Designing a nanobody against a TIGR03067 domain-containing protein

A phenylalanine sits in a loop near the end of the target chain, its aromatic ring flanked by a threonine and an aspartate. It marks the site studied here on a TIGR03067 domain-containing protein from Spirosomataceae. All structures and binding outcomes below are computational estimates, and none has been measured.

Target sequence: MQKARIFLFMLLLGMAVGGHTQANQRNKVFVGKWEISIADSPEIKFITNLVRKKGRLTGELTDTRNPAAPKLPITRVEEKGNSMSIFYTSAEKKELTIDLTKVDADNLKGTMYTFDASAKRIK

Starting nanobody: QVQLVEYGGGSVQAGGYLRLSCVASGSILSKSPVGWYRQAPGKERELVASIRSSGKTYYADSVKGRFTISRDNAKNTVYLQMNSLKPEDTAVYYCAAANRQTLYFDYWGQGTQVTVSS

Structure prediction before any mutation:
């Protein structure tokens, strides 16, 4: 009876510690500066610095073709595992979405609106 | 300056088929995302199918398995093959193309009527 309770406690502690560590790693997956590229259009790139404020990712998108233009505001970011959806306001004042999935620590792949896109972490 | 023209609309009995074409002026459509939208009377316009620059496709659940979008870059044309048509598919069908500079569907055709009789 005592060995079974100790085993169950250690198992629950291990799952809680593992879950906390896994959640902490997920918290950092998308933080940082990203260059988003549009497939087949190498001139079209956006830069965003995603930061975490009160547990939420936030930032802005800069169109590198016209850096003097107003930045595109990010209204929210939804994270699900190794994927995220960035909701932003386009220059045409429409809410659009960037959907990106982790390829590795420095590379994401997905879409910007209906365009195929990728993202590379930059410094 | 980009003009889109839809062809191939008409009337058909339920269970029938139609093939819509979207022809664009100029060559820019060959790599732009293209979508087919439809609007039934009293309803909002809805995306039916789209094809991305990579060639990857999307279908609304209501048409999945019955409709096929394809692109012929040599003809600067996008097709919507509509099989097993239902009365619920009755609508005006619009071709739309993305503007690569704005990354938005800025170009629209005038639409073609599809009517499916019981």
């Amino acid at each position: 009876m005592q060995k079974a309770r100790i085993f169950l406690f250690m198992l629950l502690l291990g799952m809680a510690v593992g879950g906390h560590t896994q959640a902490n790693q997920r918290n950092k997956v998308f933080v940082g500066k990203w260059e988003i590229s549009i497939a087949d259009s190498p001139e079209i790139k956006f830069i965003t610095n995603l930061v975490r404020k009160k547990g939420r990712l936030t930032g802005e998108l800069t169109d590198t073709r016209n850096p003097a233009a107003p930045k595109l505001p990010i209204t929210r970011v939804e994270e699900k595992g190794n994927s995220m959806s960035i909701f932003y306001t386009s220059a045409e004042k429409k809410e659009l979405t960037i959907d990106l999935t982790k390829v590795d620590a420095d590379n994401l792949k997905g879409t910007m609106y209906t365009f195929d896109a990728s993202a590379k972490r930059i410094k | 300056q980009v003009q889109l023209v839809e062809y191939g609309g008409g009337s058909v009995q339920a269970g029938g088929y139609l093939r819509l074409s979207c022809v664009a002026s100029g060559s820019i459509l060959s790599k732009s995302p293209v979508g087919w939208y439809r609007q039934a009377p009293g309803k909002e316009r809805e995306l039916v199918a789209s094809i991305r620059s990579s060639g990857k496709t999307y279908y609304a659940d209501s048409v999945k398995g019955r409709f096929t979008i394809s692109r012929d870059n040599a003809k600067n044309t996008v097709y919507l093959q509509m099989n097993s048509l239902k009365p619920e598919d009755t609508a005006v069908y619009y071709c739309a193309a993305a503007n690569r500079q704005t990354l938005y569907f800025d170009y629209w055709g005038q639409g073609t009527q599809v009517t499916v009789s019981s």

Residues are numbered sequentially along each chain, without an antibody numbering scheme. The phenylalanine is target Phe115. The site also includes the target's nonpolar Ile38, Ile44, Phe46, Leu96 and Met112, and its charged Asp40, Arg65, Glu92, Lys94 and Asp116. The nanobody approaches mainly through CDR3, with further contacts from CDR1 and CDR2.

Each step makes several substitutions in the nanobody and is compared with the reference, the best design so far. The starting nanobody is the first reference.

Step 1. R100G and L103M alter CDR3. Arg100 hydrogen-bonds to target Ser41 and the Ala39 backbone and rests against Phe115, while Leu103 nestles among target Ile38, Ile44, Phe46, Met112 and Phe115. The variant is predicted to bind more weakly and is dropped. It has no reliable placement on the target. Glycine removes a whole side chain, and methionine may fit less well than branched leucine.

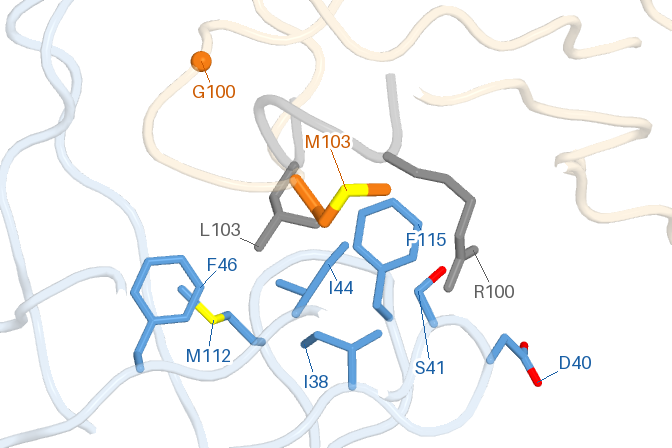
L103M and R100G near target Ile38, Ser41, Phe46 and Phe115, with old side chains gray, new ones orange and target residues blue. These views use one predicted model apiece and draw its polar contacts as dashes; some don't hold up in repeat predictions, and the text doesn't count them.

Step 2. S53T, L103M and F105Y come together. Ser53 grazes target Asp40 and Asp116, Leu103 fills the nonpolar patch, and Phe105 lies against target Tyr113 and Thr114. Computed binding goes down, so the reference stays. The binding position is uncertain. These are conservative substitutions, and the recurrence of methionine suggests, without proving, that position 103 is sensitive to shape.

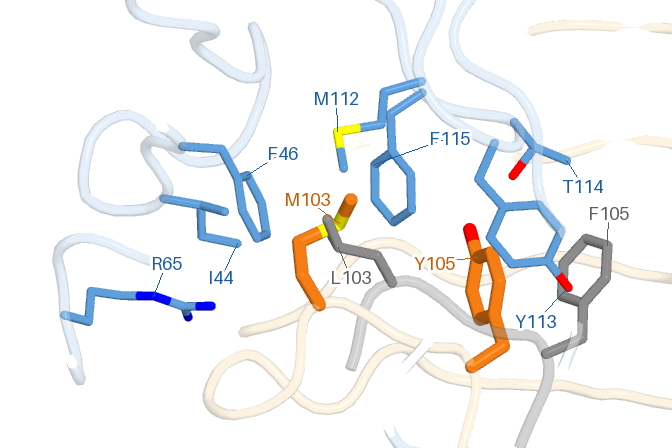
L103M and F105Y beside target Phe46, Met112, Tyr113 and Thr114.

Step 3. Q101K, T102D and L103N change consecutive residues. Gln101 hydrogen-bonds to target Arg65, Thr102 brushes target Glu92, and Leu103 contacts the nonpolar patch. This design comes out behind in the prediction and is discarded. No trustworthy complex emerges. Asparagine would put a polar amide among nonpolar groups, and aspartate would bring negative charge toward Glu92.

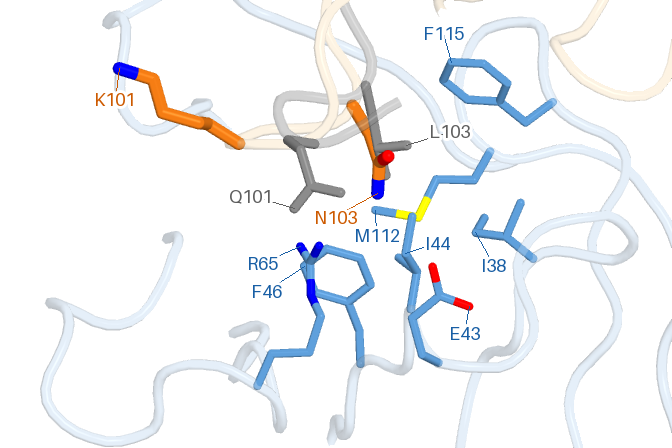
L103N and Q101K near target Ile38, Phe46, Arg65 and Phe115.

Step 4. R100F, L103R and F105L replace the residues that meet target Ser41 and Phe115, the nonpolar patch, and Tyr113 and Thr114, respectively. Weaker binding is predicted, and the reference is unchanged. The model cannot place this variant with confidence. Burying arginine's charge in the patch is a plausible cost, though the other substitutions may contribute.

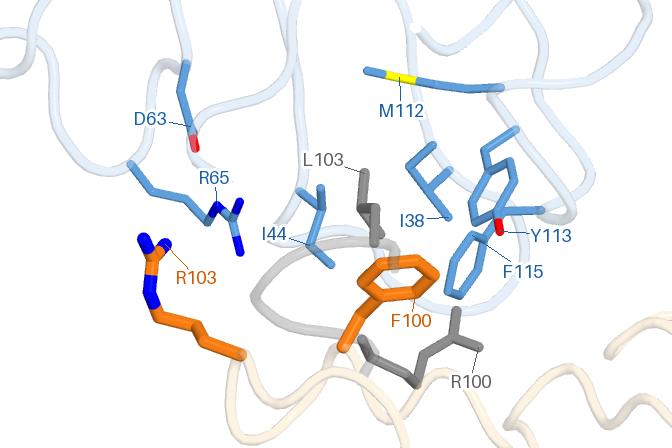
L103R and R100F, laid onto the reference pose, with target Ile38, Ile44, Met112 and Phe115.

Step 5. S53R and S54L in CDR2 accompany L103T. Ser53 lies at the edge of target Asp40 and Asp116, Ser54 hydrogen-bonds to Asp116, and Leu103 reaches target Phe46 and its neighbours. The variant falls behind in the prediction and is set aside. Its orientation is unresolved. Leucine cannot replace the serine's hydrogen bond, and threonine is probably too short and polar for the patch.

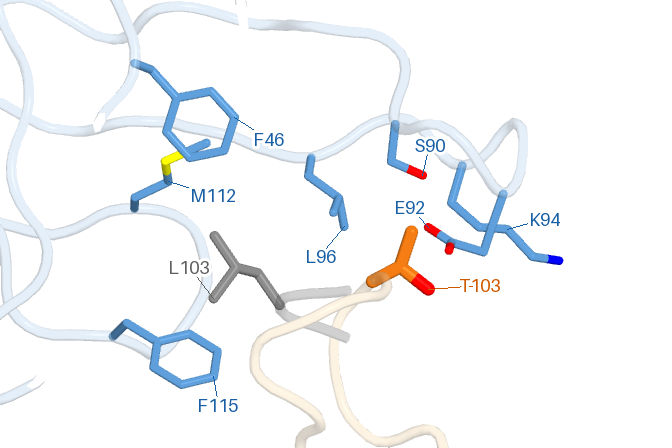
L103T, laid onto the reference pose, with target Phe46, Leu96, Met112 and Phe115.

Step 6. N99S, Q101R and F105W all fall in CDR3. Asn99 skims target Phe115, Gln101 hydrogen-bonds to target Arg65, and Phe105 covers target Tyr113 and Thr114. Computed binding goes up sharply, and this design becomes the reference. Ser99 remains peripheral. Arg101 keeps a backbone hydrogen bond to Arg65 and forms a salt bridge with target Glu92. Trp105 keeps the packing and adds a hydrogen bond to Tyr113, which phenylalanine cannot donate. The nanobody's Arg100 also gains contacts with target Ile44 and Arg65, while Leu103 loses Ile44. The larger ring and the charge pair are likely contributors, but neither is tested alone.

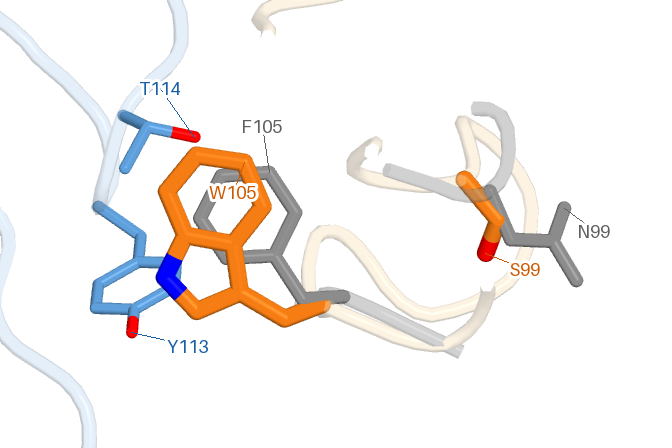
F105W and N99S with target Tyr113 and Thr114.

Step 7. A98P, R100G and L103D replace residues that all touch target Phe115. Arg100 also reaches target Ser41, Ile44 and Arg65, and Leu103 meets target Ile38, Phe46 and Met112. The variant is predicted to bind much more weakly and is dropped. No dependable pose is found. Proline may distort the loop, glycine removes packing, and aspartate puts charge in a nonpolar setting.

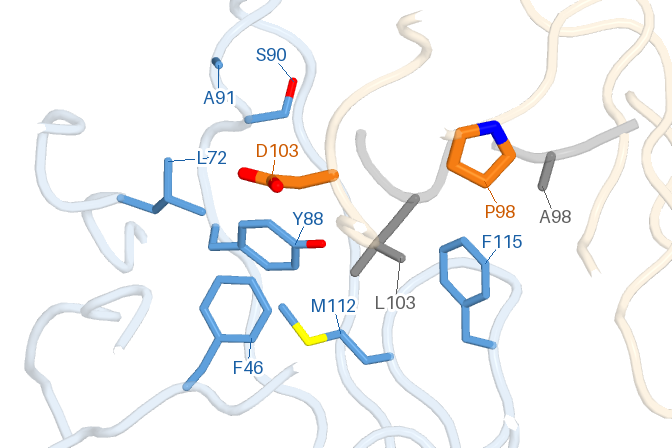
L103D and A98P near target Phe46, Met112 and Phe115.

Step 8. K31N and R52H alter CDR1 and CDR2. Lys31 only brushes target Asp40, whereas Arg52 lies against target Thr111, Thr114 and Asp116 and forms a salt bridge with the last. Computed binding goes down, and the reference holds. Asn31 stays marginal. His52 touches Thr114 and hydrogen-bonds to its backbone, but the salt bridge is gone. Losing that charge pair is the likeliest cause, since histidine is shorter and mostly neutral.

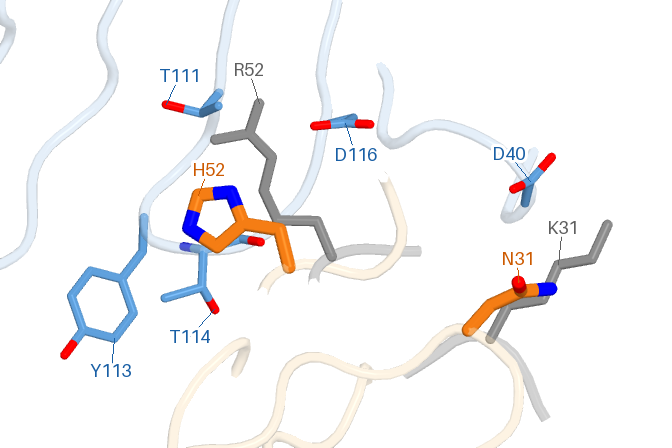
R52H and K31N with target Asp40, Thr114 and Asp116.

Step 9. The substitutions are A98L, R100L and R101K. Ala98 rests on target Phe115, Arg100 spans target Ser41, Ile44 and Phe115, and Arg101 engages target Arg65 and Glu92. The design comes out far behind in the prediction and is not kept. Its docking is too uncertain to read. Leucine may crowd position 98 and offers no side-chain hydrogen bond at 100, while lysine preserves charge but not arginine's geometry.

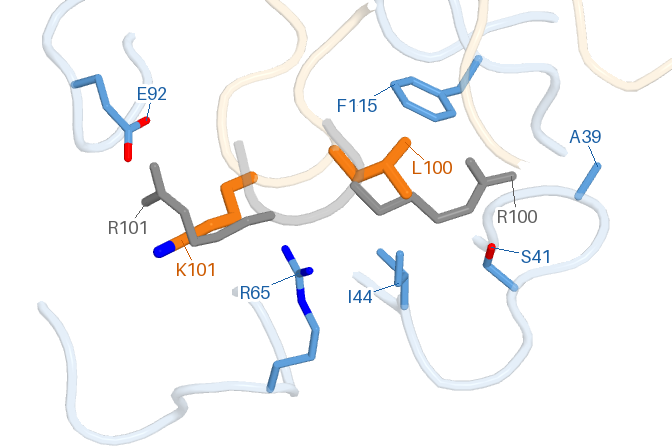
R100L and R101K, laid onto the reference pose, with target Ser41, Arg65, Glu92 and Phe115.

Step 10. S53R joins Y104G and W105F. Ser53 has slight contact with target Asp40 and Asp116, Tyr104 lies across target Lys94, Leu96 and Tyr113, and Trp105 contacts target Tyr113 and Thr114. Much weaker binding is predicted, leaving the reference in place. The complex is poorly defined. Deleting one aromatic side chain and shrinking the next probably leaves too little surface against Tyr113.

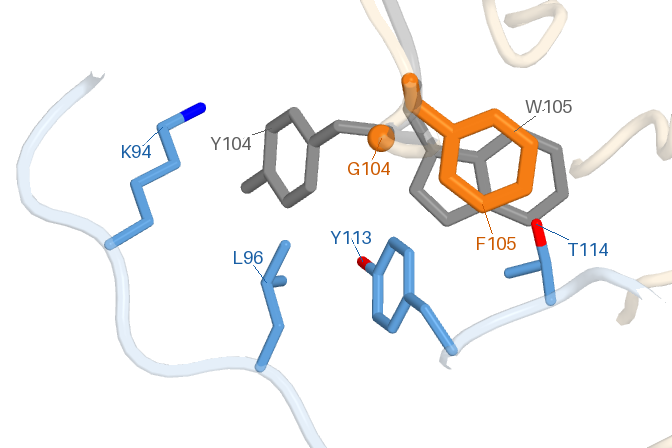
W105F and Y104G with target Lys94, Leu96, Tyr113 and Thr114.

Step 11. A98E and Y104F change the alanine against target Phe115 and the tyrosine against target Lys94, Leu96 and Tyr113. Computed binding goes down steeply, and the variant is discarded. It settles into no credible pose. A larger, charged residue beside Phe115 seems the greater disturbance, although a role for the lost tyrosine hydroxyl cannot be excluded.

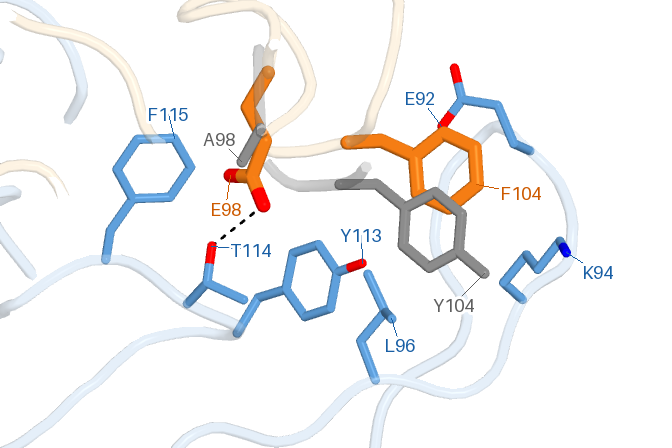
Y104F and A98E near target Lys94, Leu96, Tyr113 and Phe115.

Step 12. R100Y and L103Y introduce two aromatic rings. Arg100 contacts target Ser41, Ile44, Arg65 and Phe115, and Leu103 contacts target Ile38, Phe46, Met112 and Phe115. The prediction puts this design far behind, so the reference stays. No placement is convincing. Tyrosine may be too bulky for leucine's space, but this pair alone cannot separate the effects.

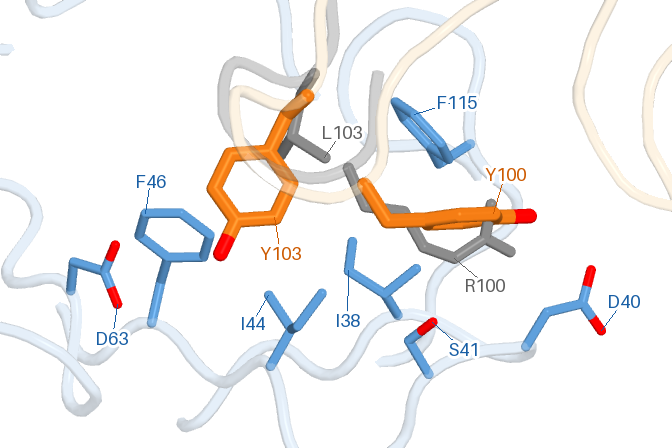
L103Y and R100Y near target Ile38, Ile44, Phe46 and Phe115.

Step 13. L29V, S53R and R100Y span all three CDRs. Leu29 has no lasting target contact, Ser53 grazes target Asp40 and Asp116, and Arg100 hydrogen-bonds to target Ser41 beside Ile44 and Phe115. The variant is predicted to bind more tightly and becomes the reference. Val29 stays off the interface, while Arg53 lies against Asp40, a suitable neighbour for positive charge. Tyr100 rests against target Ile38, Ser41, Ile44 and Phe115 and keeps the backbone hydrogen bond to Arg65. Either new contact surface could explain the gain. With Leu103 intact, tyrosine fits at 100, which points to L103Y as the difficulty in step 12.

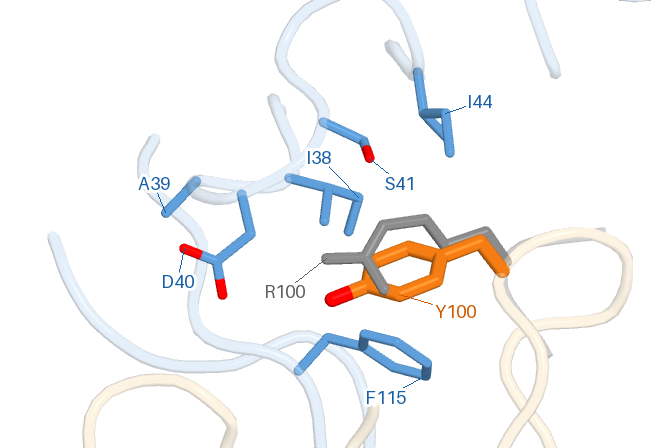
R100Y with target Ile38, Ser41, Ile44 and Phe115.

Step 14. A98P and R101K are paired. Ala98 touches target Phe115, and Arg101 now shows only its backbone hydrogen bond to target Arg65. Computed binding goes down by a wide margin, and neither substitution is kept. The model gives no firm arrangement. Lysine could make the same backbone bond, so proline's constraint on the loop is the readier explanation, though lysine here has also appeared only in variants that fell behind.

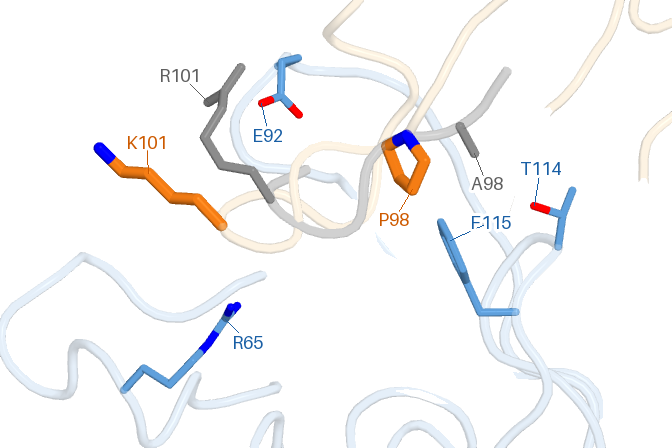
R101K and A98P with target Arg65, Glu92 and Phe115.

Step 15. S32N and K56S lie at the periphery. Ser32 makes no steady contact with the target, and Lys56 just reaches target Asp116. This design comes out ahead in the prediction and is the new reference. Neither new residue holds a target contact, although the nanobody's Arg52 now touches target Phe115. The contacts do not clearly explain the gain.

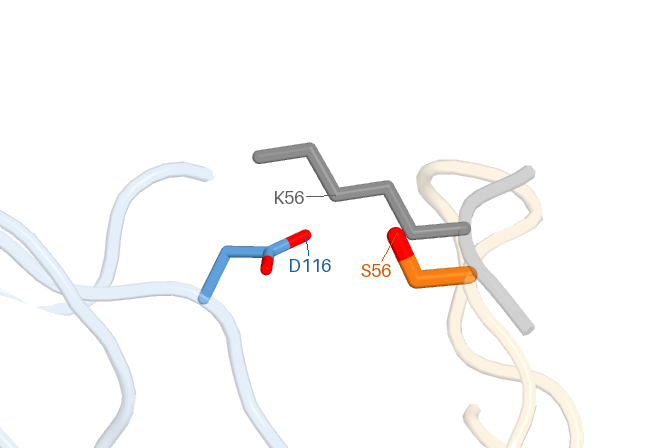
K56S beside target Asp116.

Step 16. Y100L, Y104G and W105F replace three aromatic residues. Tyr100 covers target Ile38, Asp40, Ser41, Ile44 and Phe115, Tyr104 covers target Lys94, Leu96 and Tyr113, and Trp105 hydrogen-bonds to Tyr113. The variant is predicted to bind far more weakly and is dropped. Leu100 keeps Ile44 and Phe115 but loses Ile38, Asp40 and Ser41. Gly104 hardly reaches Tyr113, and Phe105 retains its packing without the hydrogen bond. The combined loss of contact probably accounts for the result.

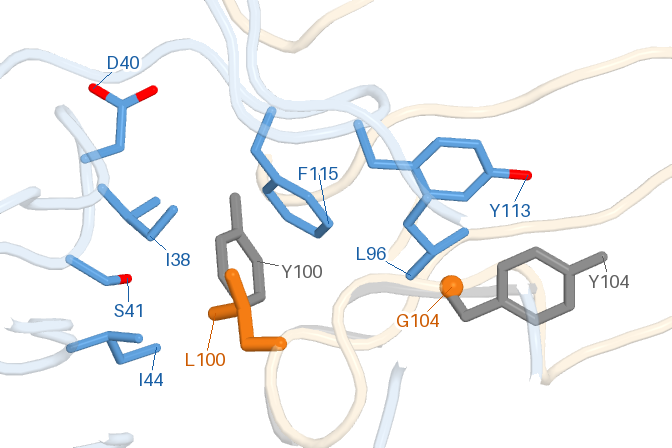
Y100L and Y104G with target Ile38, Ser41, Leu96, Tyr113 and Phe115.

Step 17. P33Q comes with Y58D. Pro33 sits against target Thr114 and Phe115, while Tyr58 has no persistent target contact. Computed binding goes up, and the variant becomes the reference. Gln33 gives up Phe115 but hydrogen-bonds to both the backbone and side chain of Thr114. Asp58 stays clear of the target. The nanobody's CDR2 contacts also shift: Arg52 and Arg53 gain hydrogen bonds to the target backbone at Thr114 and Asp40, respectively, while Ser54 loses its bond to Asp116. Glutamine's amide plausibly suits this polar edge better than proline, though Y58D may contribute.

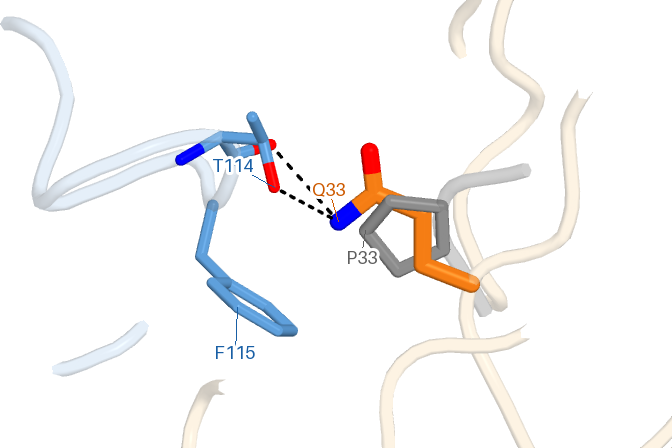
P33Q with target Thr114 and Phe115.

Step 18. Y100A and T102D alter CDR3. Tyr100 rests against target Ile38, Asp40, Ser41 and Phe115 and hydrogen-bonds to Asp40, while Thr102 skims target Glu92. The design comes out far behind in the prediction and is discarded. It cannot be positioned reliably. Alanine probably leaves a gap where the ring was, and aspartate may be repelled by Glu92.

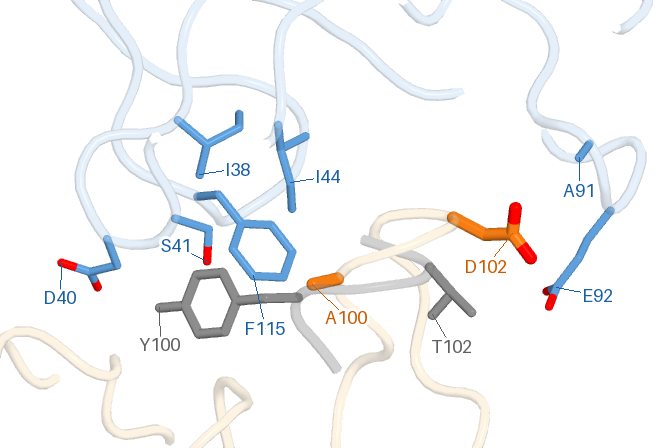
Y100A and T102D near target Ile38, Asp40, Glu92 and Phe115.

The best design is that of step 17, carrying L29V, S32N, P33Q, S53R, K56S, Y58D, N99S, R100Y, Q101R and F105W. It is predicted to bind much more tightly than the start, with a confidently modelled interface.

Final nanobody: QVQLVEYGGGSVQAGGYLRLSCVASGSIVSKNQVGWYRQAPGKERELVASIRRSGSTDYADSVKGRFTISRDNAKNTVYLQMNSLKPEDTAVYYCAAASYRTLYWDYWGQGTQVTVSS

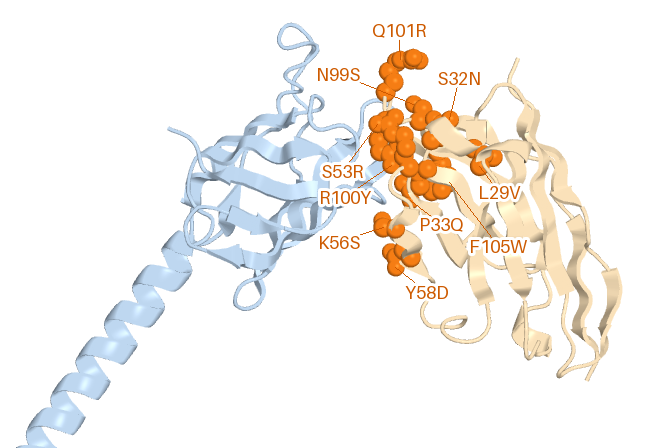
The whole final complex, with the target pale blue, the nanobody pale orange and side chains that differ from the start as orange spheres.

What does this target want? The predictions favor a closely fitted CDR3 around target Phe115: small alanine at nanobody position 98, tyrosine at 100 and leucine at 103, which also reaches target Ile38, Phe46 and Met112. Beside them, they favor tyrosine at 104 across target Lys94, Leu96 and Tyr113, and tryptophan at 105 against target Tyr113 and Thr114. Arginine is the favored residue at 101, although only its backbone bond to target Arg65 persists in the final model.

At the polar rim, the predictions favor the nanobody's Gln33 hydrogen-bonding to target Thr114, Arg52 pairing with target Asp116, and Arg53 against target Asp40. In the final model, the nanobody's Ser54 and Ser56 also hydrogen-bond to Asp40 and Asp116, respectively.

The predictions weigh against replacing the nanobody's Ala98 or Leu103, shrinking its aromatic residues at 100, 104 and 105, removing the charge at 52, or placing aspartate at 102 near target Glu92. Because every step combines substitutions, these preferences are inferred from recurring patterns and modelled contacts.